# A minibinder on the strands and helix of a TonB C-terminal domain

The starting design is a 63-residue minibinder that sets four strands against a TonB C-terminal domain-containing protein from unclassified Flavobacteriales. All structures and binding outcomes here are computed, and none is measured.

Target sequence: METRIGKYTGRLFAISLLLFLGFSQAHAQKNLISDQEEVIQAAAKVMETAMKEGSLLELKNEHKLTGSYILDVTIRNKGEVVSIFVVERDGGSIEFQNLLKDHIKSMKMGFRMPKNKNYKFRYKFNFDE

Starting design: MKLLREDADDNRYNFEVLANSPQELEGYLKYFQKKYKVVKIEQEGNYYLFYVYDKDEEEEEEQ

Predicted complex (target, then binder):
Amino acid sequence: METRIGKYTGRLFAISLLLFLGFSQAHAQKNLISDQEEVIQAAAKVMETAMKEGSLLELKNEHKLTGSYILDVTIRNKGEVVSIFVVERDGGSIEFQNLLKDHIKSMKMGFRMPKNKNYKFRYKFNFDE
Amino acid sequence: MKLLREDADDNRYNFEVLANSPQELEGYLKYFQKKYKVVKIEQEGNYYLFYVYDKDEEEEEEQ
């Protein structure tokens, strides 16, 4: 790997990278969802994607998670998770449930919502499929 | 008391406790029943998960 970049090549690369990063950030930060039903559907899609091909699939494979967990998840304006309530567990274990909860608490929804309001969605995380 | 985890959502709570004897479990049960409405208890070994709700004002007066 070369550790040196030419003076002009480094400047052009850095400028292009800054423009690319700015453009990408602007698109992500402008995804505001305020309708409750749309928030619920978008949050459910985030979890579905994470389960099929994302970080929850990785968690499942890393720990060999089993069981089915119905959770109520509360989110707020920056896409952060602020609380989780376990509605029901079928199979699995309390340890697996705790791994799941810890992971979900670290997730971001990837969209924004109005300030001073919490949104709650219910999702069934099924690891037995 | 060995309260391992607490999760709260409005008026609903999950409490995970460790009870190493029936006497410890009885103590937890009395504590939660005095303060909350206990809806469900799950057990795995010595670990217990309590599902509880806040009491209504009328229910608190009956205590």

The binder's first two strands lie across the target's strand residues Phe85 and Val86, with charged side chains reaching Asp72 and Lys120 in the strands and Lys101 and Asp102 in a helix. Its third strand meets the target's Arg89 and Ile94, and its fourth rests on Val86. Each variant is compared with the parent sequence, meaning the best design up to that point.

## The first strand

The D9E swap lengthens the binder's Asp9, which forms a salt bridge with the target's Lys120, hydrogen-bonds to Thr74 and packs against Phe85, close to the like-charged Asp72. The swap is predicted to weaken binding. The variant has no reliable pose, so its contacts are unknown. Since the charge is kept, the extra methylene may put the carboxylate out of register with its partners.

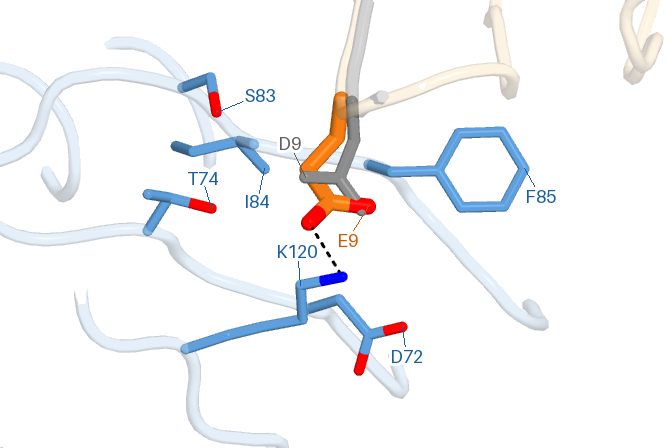
D9E near Asp72, Thr74, Phe85 and Lys120, with the old side chain gray, the new one orange and target residues blue. Here and below, any dashes link polar atoms that lie close in one sampled model; the discussion ignores those that don't recur across predictions.

R5T replaces the binder's Arg5, which pairs with the target's Asp102 and both packs on and hydrogen-bonds to Asn98, near the positive Lys101 and Lys105. In the modelled complex, this variant binds far less favorably than the parent sequence. Its placement is uncertain, but a short, neutral threonine could hardly reproduce the salt bridge.

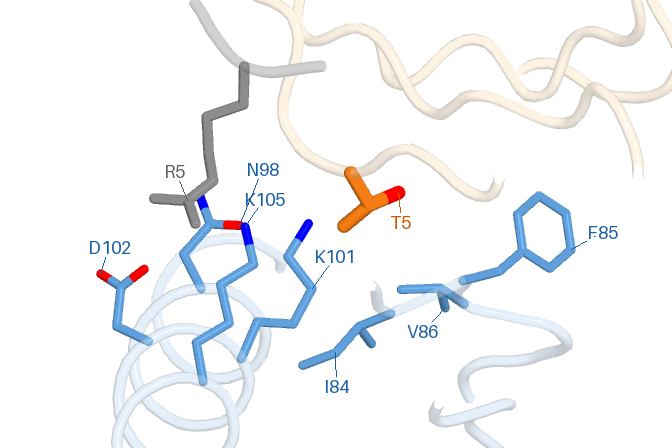
R5T laid onto the parent's pose, near the target's Asn98, Lys101 and Asp102.

## The third strand and Arg89

E42K reverses the charge of the binder's Glu42, a salt-bridge partner of the target's Arg89. The computed verdict is unfavorable. Lys42 hydrogen-bonds to the Arg89 backbone and pairs with the target's Glu88, as does the binder's Lys40, while the binder's Glu16 gains packing on Ile94. However, the binder's Glu44 loses its own bridge to Arg89, and Asp9 stops packing on Lys120. The new pairs apparently do not repay the loss of both bridges to Arg89.

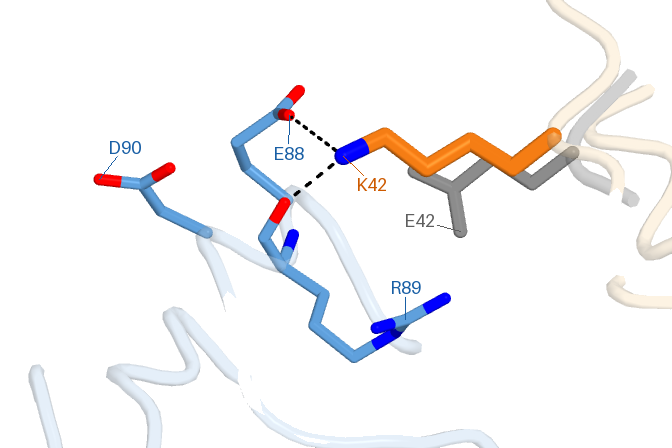
E42K beside the target's Glu88, Arg89 and Asp90.

## Across the first two strands

Y13N changes the binder's Tyr13, which only grazes the target's Phe85. Applied to the parent sequence, it disfavors predicted binding. Asn13 grazes Phe85 too, and Asp9 again loses its packing on Lys120. These contacts explain little, though the tyrosine may support the binder's own sheet.

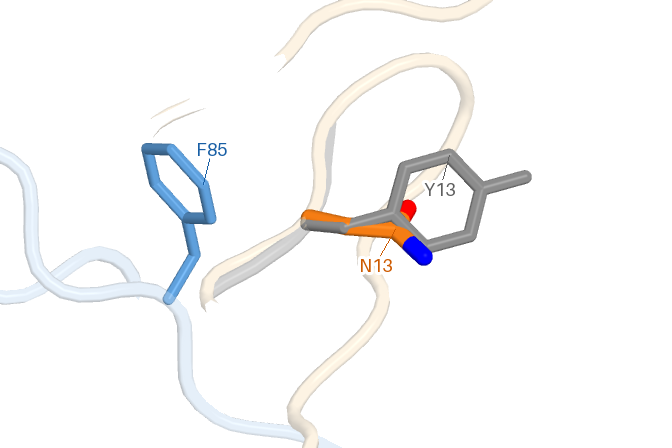
Y13N near the target's Phe85.

Y13M/E16R changes the same tyrosine along with the binder's Glu16, which hydrogen-bonds to the target's Asn98. The pair is predicted to weaken binding sharply. No dependable pose emerges. An arginine near the target's Lys101 could be repelled, but the effects of the two swaps cannot be separated.

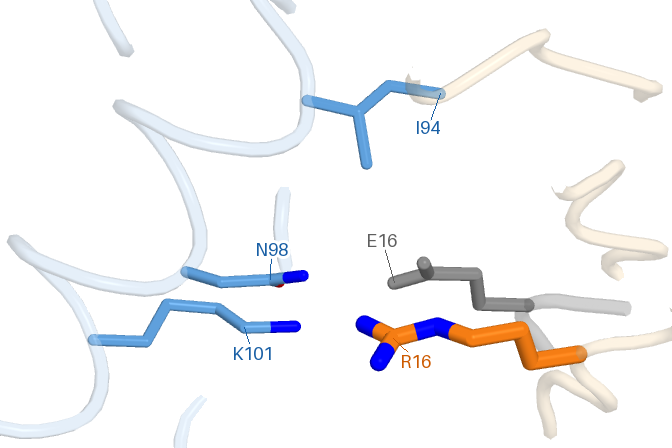
E16R laid onto the parent's pose, near the target's Ile94, Asn98 and Lys101.

R5A trims the binder's Arg5, the partner of Asn98 and Asp102, to a methyl group. The modelled variant binds much less favorably than the parent sequence and finds no settled position. Alanine adds no bulk that could clash, which suggests that the arginine itself supplies something important.

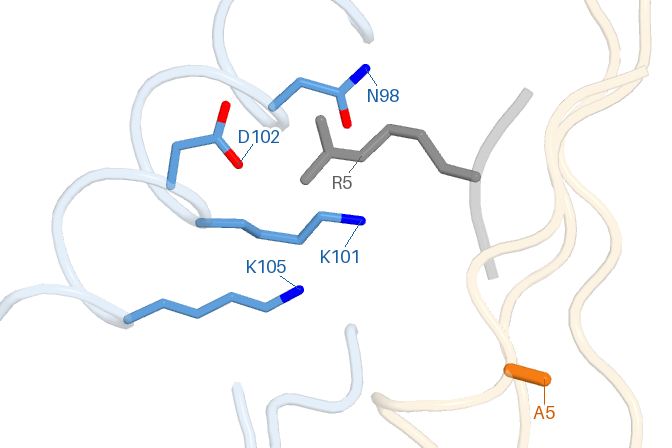
R5A laid onto the parent's pose, with the target's Asn98, Lys101, Asp102 and Lys105.

D7L/E42I makes two binder acids hydrophobic: Asp7, which pairs with the target's Lys101 and Lys105, and Glu42, which pairs with Arg89. The computed call is strongly unfavorable. The pose is unresolved. Neither new side chain can form a salt bridge, a plausible cause, although each swap's share is unknown.

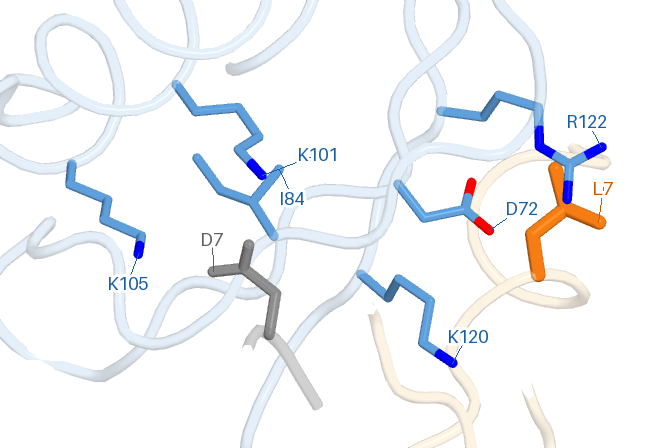
D7L laid onto the parent's pose, near the target's Ile84, Lys101 and Lys105.

R12L/N14H alters two binder residues that pack on the target's Phe85. Arg12 also pairs with Asp72, near the positive Lys120 and Arg122, while Asn14 packs on Val86 and hydrogen-bonds to its backbone. Together the swaps heavily disfavor predicted binding. The variant cannot be placed reliably. Leucine gives up the charge pair and histidine may fit the backbone bond poorly, so either or both could be responsible.

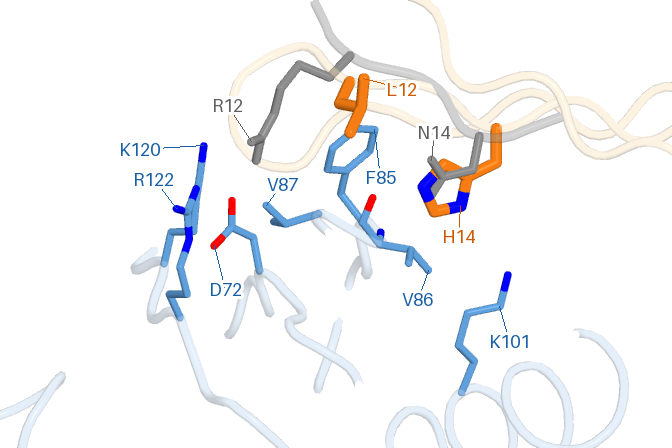
R12L/N14H laid onto the parent's pose, near the target's Asp72, Phe85 and Val86.

R5N puts a short amide in place of the binder's Arg5, opposite Asn98 and Asp102. It is predicted to weaken binding, though less severely than threonine or alanine. Again there is no trustworthy pose. Asparagine can make hydrogen bonds but lacks arginine's reach and charge, which probably matter here.

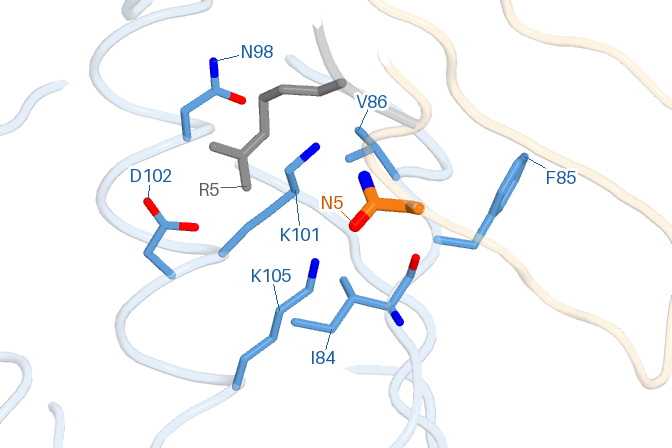
R5N laid onto the parent's pose, near the target's Asn98, Lys101 and Asp102.

A8R enlarges the binder's Ala8, which makes only glancing contact with the target's Ser83 and Ile84. In the modelled complex, the variant binds more favorably, and it becomes the parent sequence. Arg8 brushes the same two residues just as lightly, so the contacts do not account for the gain.

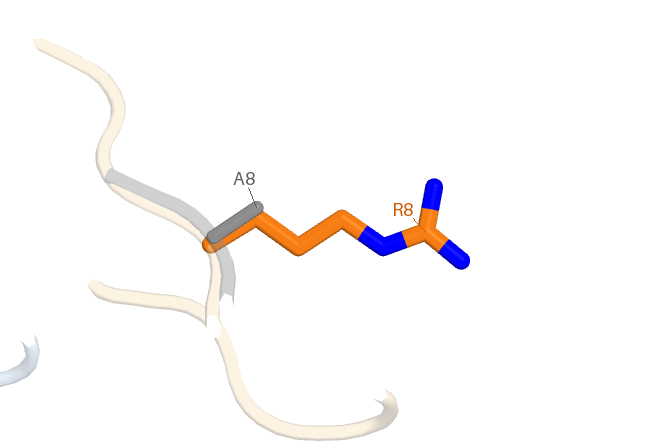
A8R, with no target residue close enough to be drawn.

## Around Arg89, Ile94 and the helix

E42Q keeps the shape of the binder's Glu42 but removes the charge that pairs with the target's Arg89. The computed verdict is unfavorable. Gln42 hydrogen-bonds to the Arg89 backbone, and the binder's Arg5 no longer lies close to Lys105. In this parent, the hydrogen bond seems a poor trade for the salt bridge.

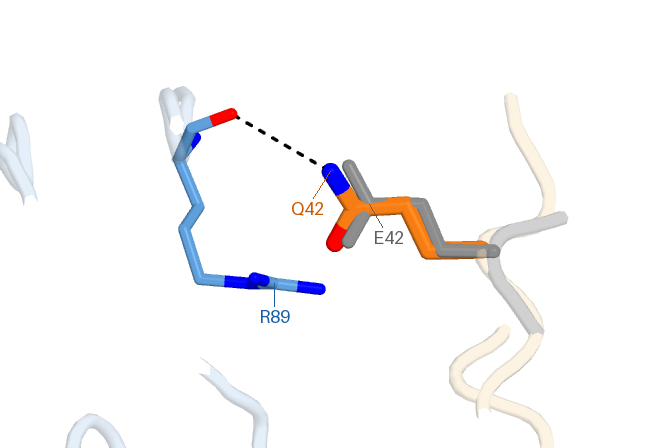
E42Q beside the target's Arg89.

R5F/E44D removes the binder's Arg5 from Asn98 and Asp102 and shortens its Glu44, which pairs with the target's Arg89, packs on Ser93 and Ile94, and hydrogen-bonds to the Ile94 backbone. Applied to the parent sequence, the pair greatly disfavors predicted binding. No firm pose results. Losing Arg5 could be enough, given the earlier swaps there, so little can be concluded about Asp44.

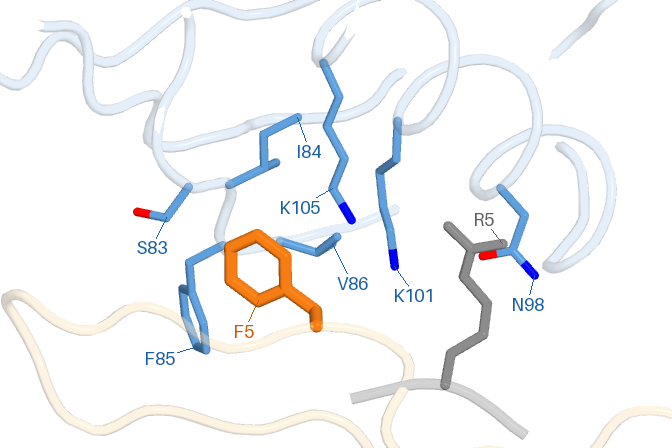
R5F laid onto the parent's pose, near the target's Phe85, Asn98 and Lys101.

## The fourth strand and its neighbors

L49F/Y51T changes the binder's Leu49, which just reaches the target's Ile94 and Gln97, and Tyr51, which packs on Val86. The pair is predicted to strengthen binding and joins Arg8 in the parent sequence. Phe49 packs against Val86, Ile94 and Gln97, while Thr51 packs on Phe85. The target's Lys105 is no longer near the binder's Arg5 or bridged to its Asp7. The new ring probably covers this largely nonpolar patch better, perhaps using room the tyrosine vacates, but neither swap is tested alone.

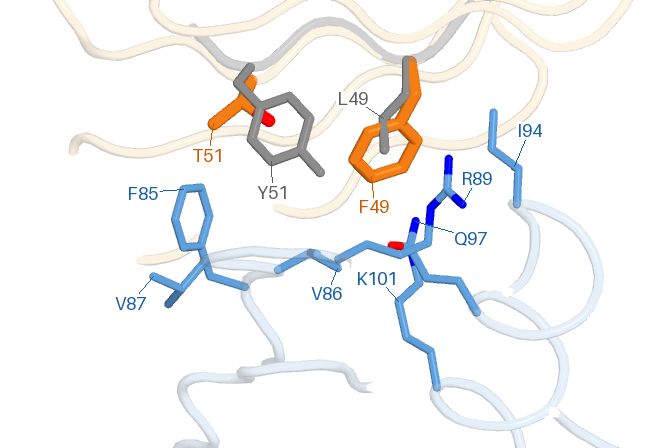
L49F/Y51T among the target's Phe85, Val86, Ile94 and Gln97.

Back on the first strand, R5Q replaces the binder's Arg5, which now packs on Asn98 and pairs with Asp102, close to Lys101. The modelled variant binds far less favorably than the parent sequence, and its position is undetermined. Even a fairly long polar side chain does not substitute, which points to arginine's charge and full reach.

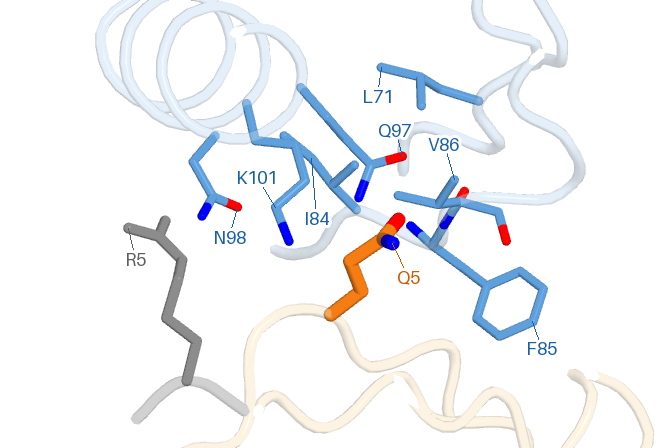
R5Q laid onto the parent's pose, near the target's Gln97, Asn98 and Lys101.

E42Q is now applied to the parent containing Phe49 and Thr51, where the binder's Glu42 still pairs with the target's Arg89. The computed call is favorable, and the swap is carried forward. Gln42 has only faint contact with Arg89 and Ile94, while the binder's Glu44 keeps its bridge to Arg89. No new contact explains the gain. The same swap fared worse before L49F/Y51T, so the repacked fourth strand may have changed what suits this position.

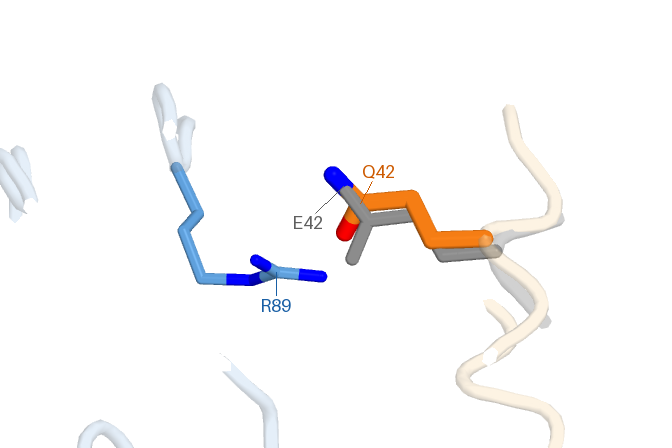
E42Q beside the target's Arg89, in the design containing Phe49 and Thr51.

## The acidic tail

E57A removes a charge from the binder's Glu57, a loop residue with no lasting contact with the target. The swap is predicted to be roughly neutral for binding, and the parent sequence keeps its glutamate. Ala57 makes no lasting contact either, consistent with a position outside the interface.

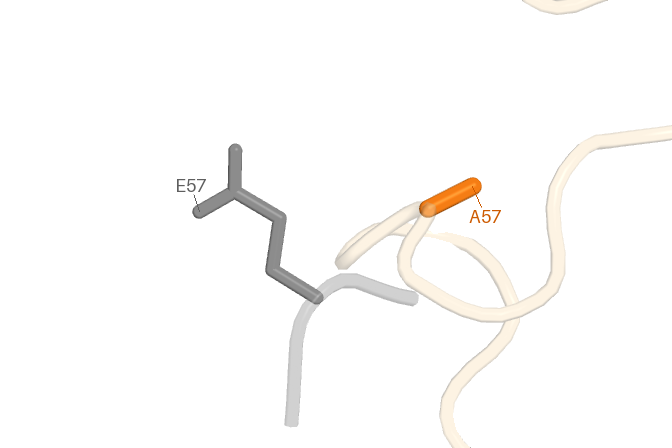
E57A, with the parent laid onto the variant's pose and no target residue near enough to draw.

## The Val86 and Ile94 patch

F49A/T51N changes the binder's Phe49, packed on the target's Val86, Ile94 and Gln97, and Thr51, packed on Phe85. It is predicted to weaken binding greatly. The pose shifts, and Ala49 retains only Ile94, while Asn51 keeps Phe85 and adds a hydrogen bond to the Val86 backbone. Elsewhere, the binder's Arg5 packs on Lys101, Asp10 pairs with Lys120 and Gln42 hydrogen-bonds to Arg89, but Glu16 loses its packing on Ile94. The added contacts apparently cannot replace the nonpolar packing, although the two swaps are not separated.

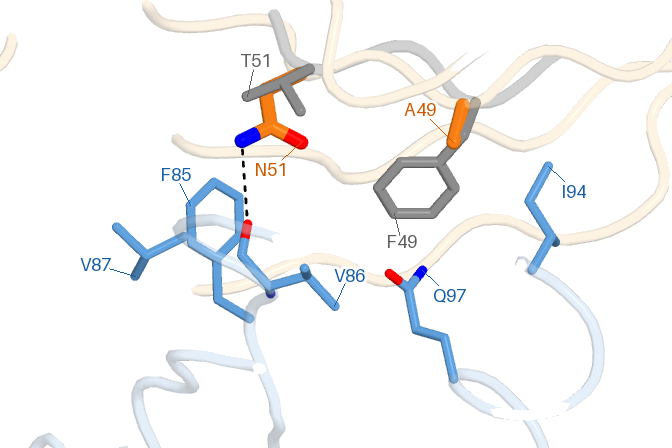
F49A/T51N among the target's Phe85, Val86, Ile94 and Gln97.

## The resulting complex

The best design overall carries A8R/E42Q/L49F/Y51T. It is predicted to bind far better than the starting design, and its interface is modelled with confidence.

Final design: MKLLREDRDDNRYNFEVLANSPQELEGYLKYFQKKYKVVKIQQEGNYYFFTVYDKDEEEEEEQ

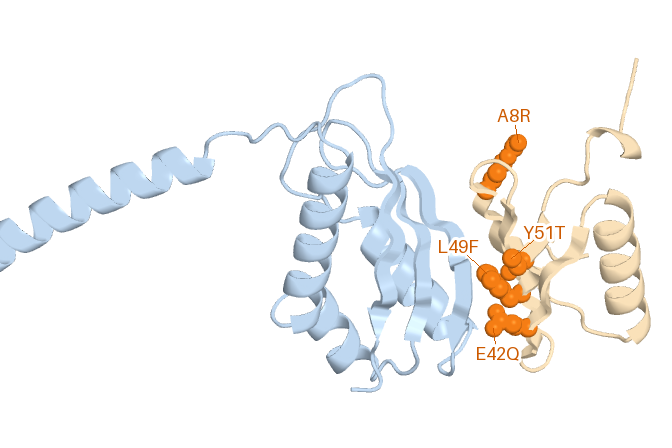
The whole final complex, with the target pale blue, the binder pale orange and the side chains changed from the start as orange spheres.

## What the target asks of a binder

The predictions favor a binder that covers the target's Phe85, Val86 and Ile94 and places matching charges around them. Binder position 5 has the clearest preference: arginine, reaching Asp102 and packing on Asn98. Every replacement tried there fares worse. Position 9 favors aspartate over glutamate opposite Lys120. On the fourth strand, the favored combination is an aromatic Phe49 against Val86, Ile94 and Gln97, with a small Thr51 on Phe85.

The modelled interface also rests on the binder's Asp7 facing Lys101, Arg12 facing Asp72, Asn14 at the Val86 backbone, Glu16 at Asn98, and Glu44 at Arg89 and Ile94. These are worth keeping, though each is changed only alongside another swap. Arg8 and Tyr13 are favored for reasons the contacts do not reveal, and position 42 prefers glutamine to glutamate only once Phe49 and Thr51 are present.

The predictions argue against neutral side chains at position 5, lysine at 42, paired swaps that remove the bordering salt bridges, and giving up the fourth strand's nonpolar packing for additional polar contacts.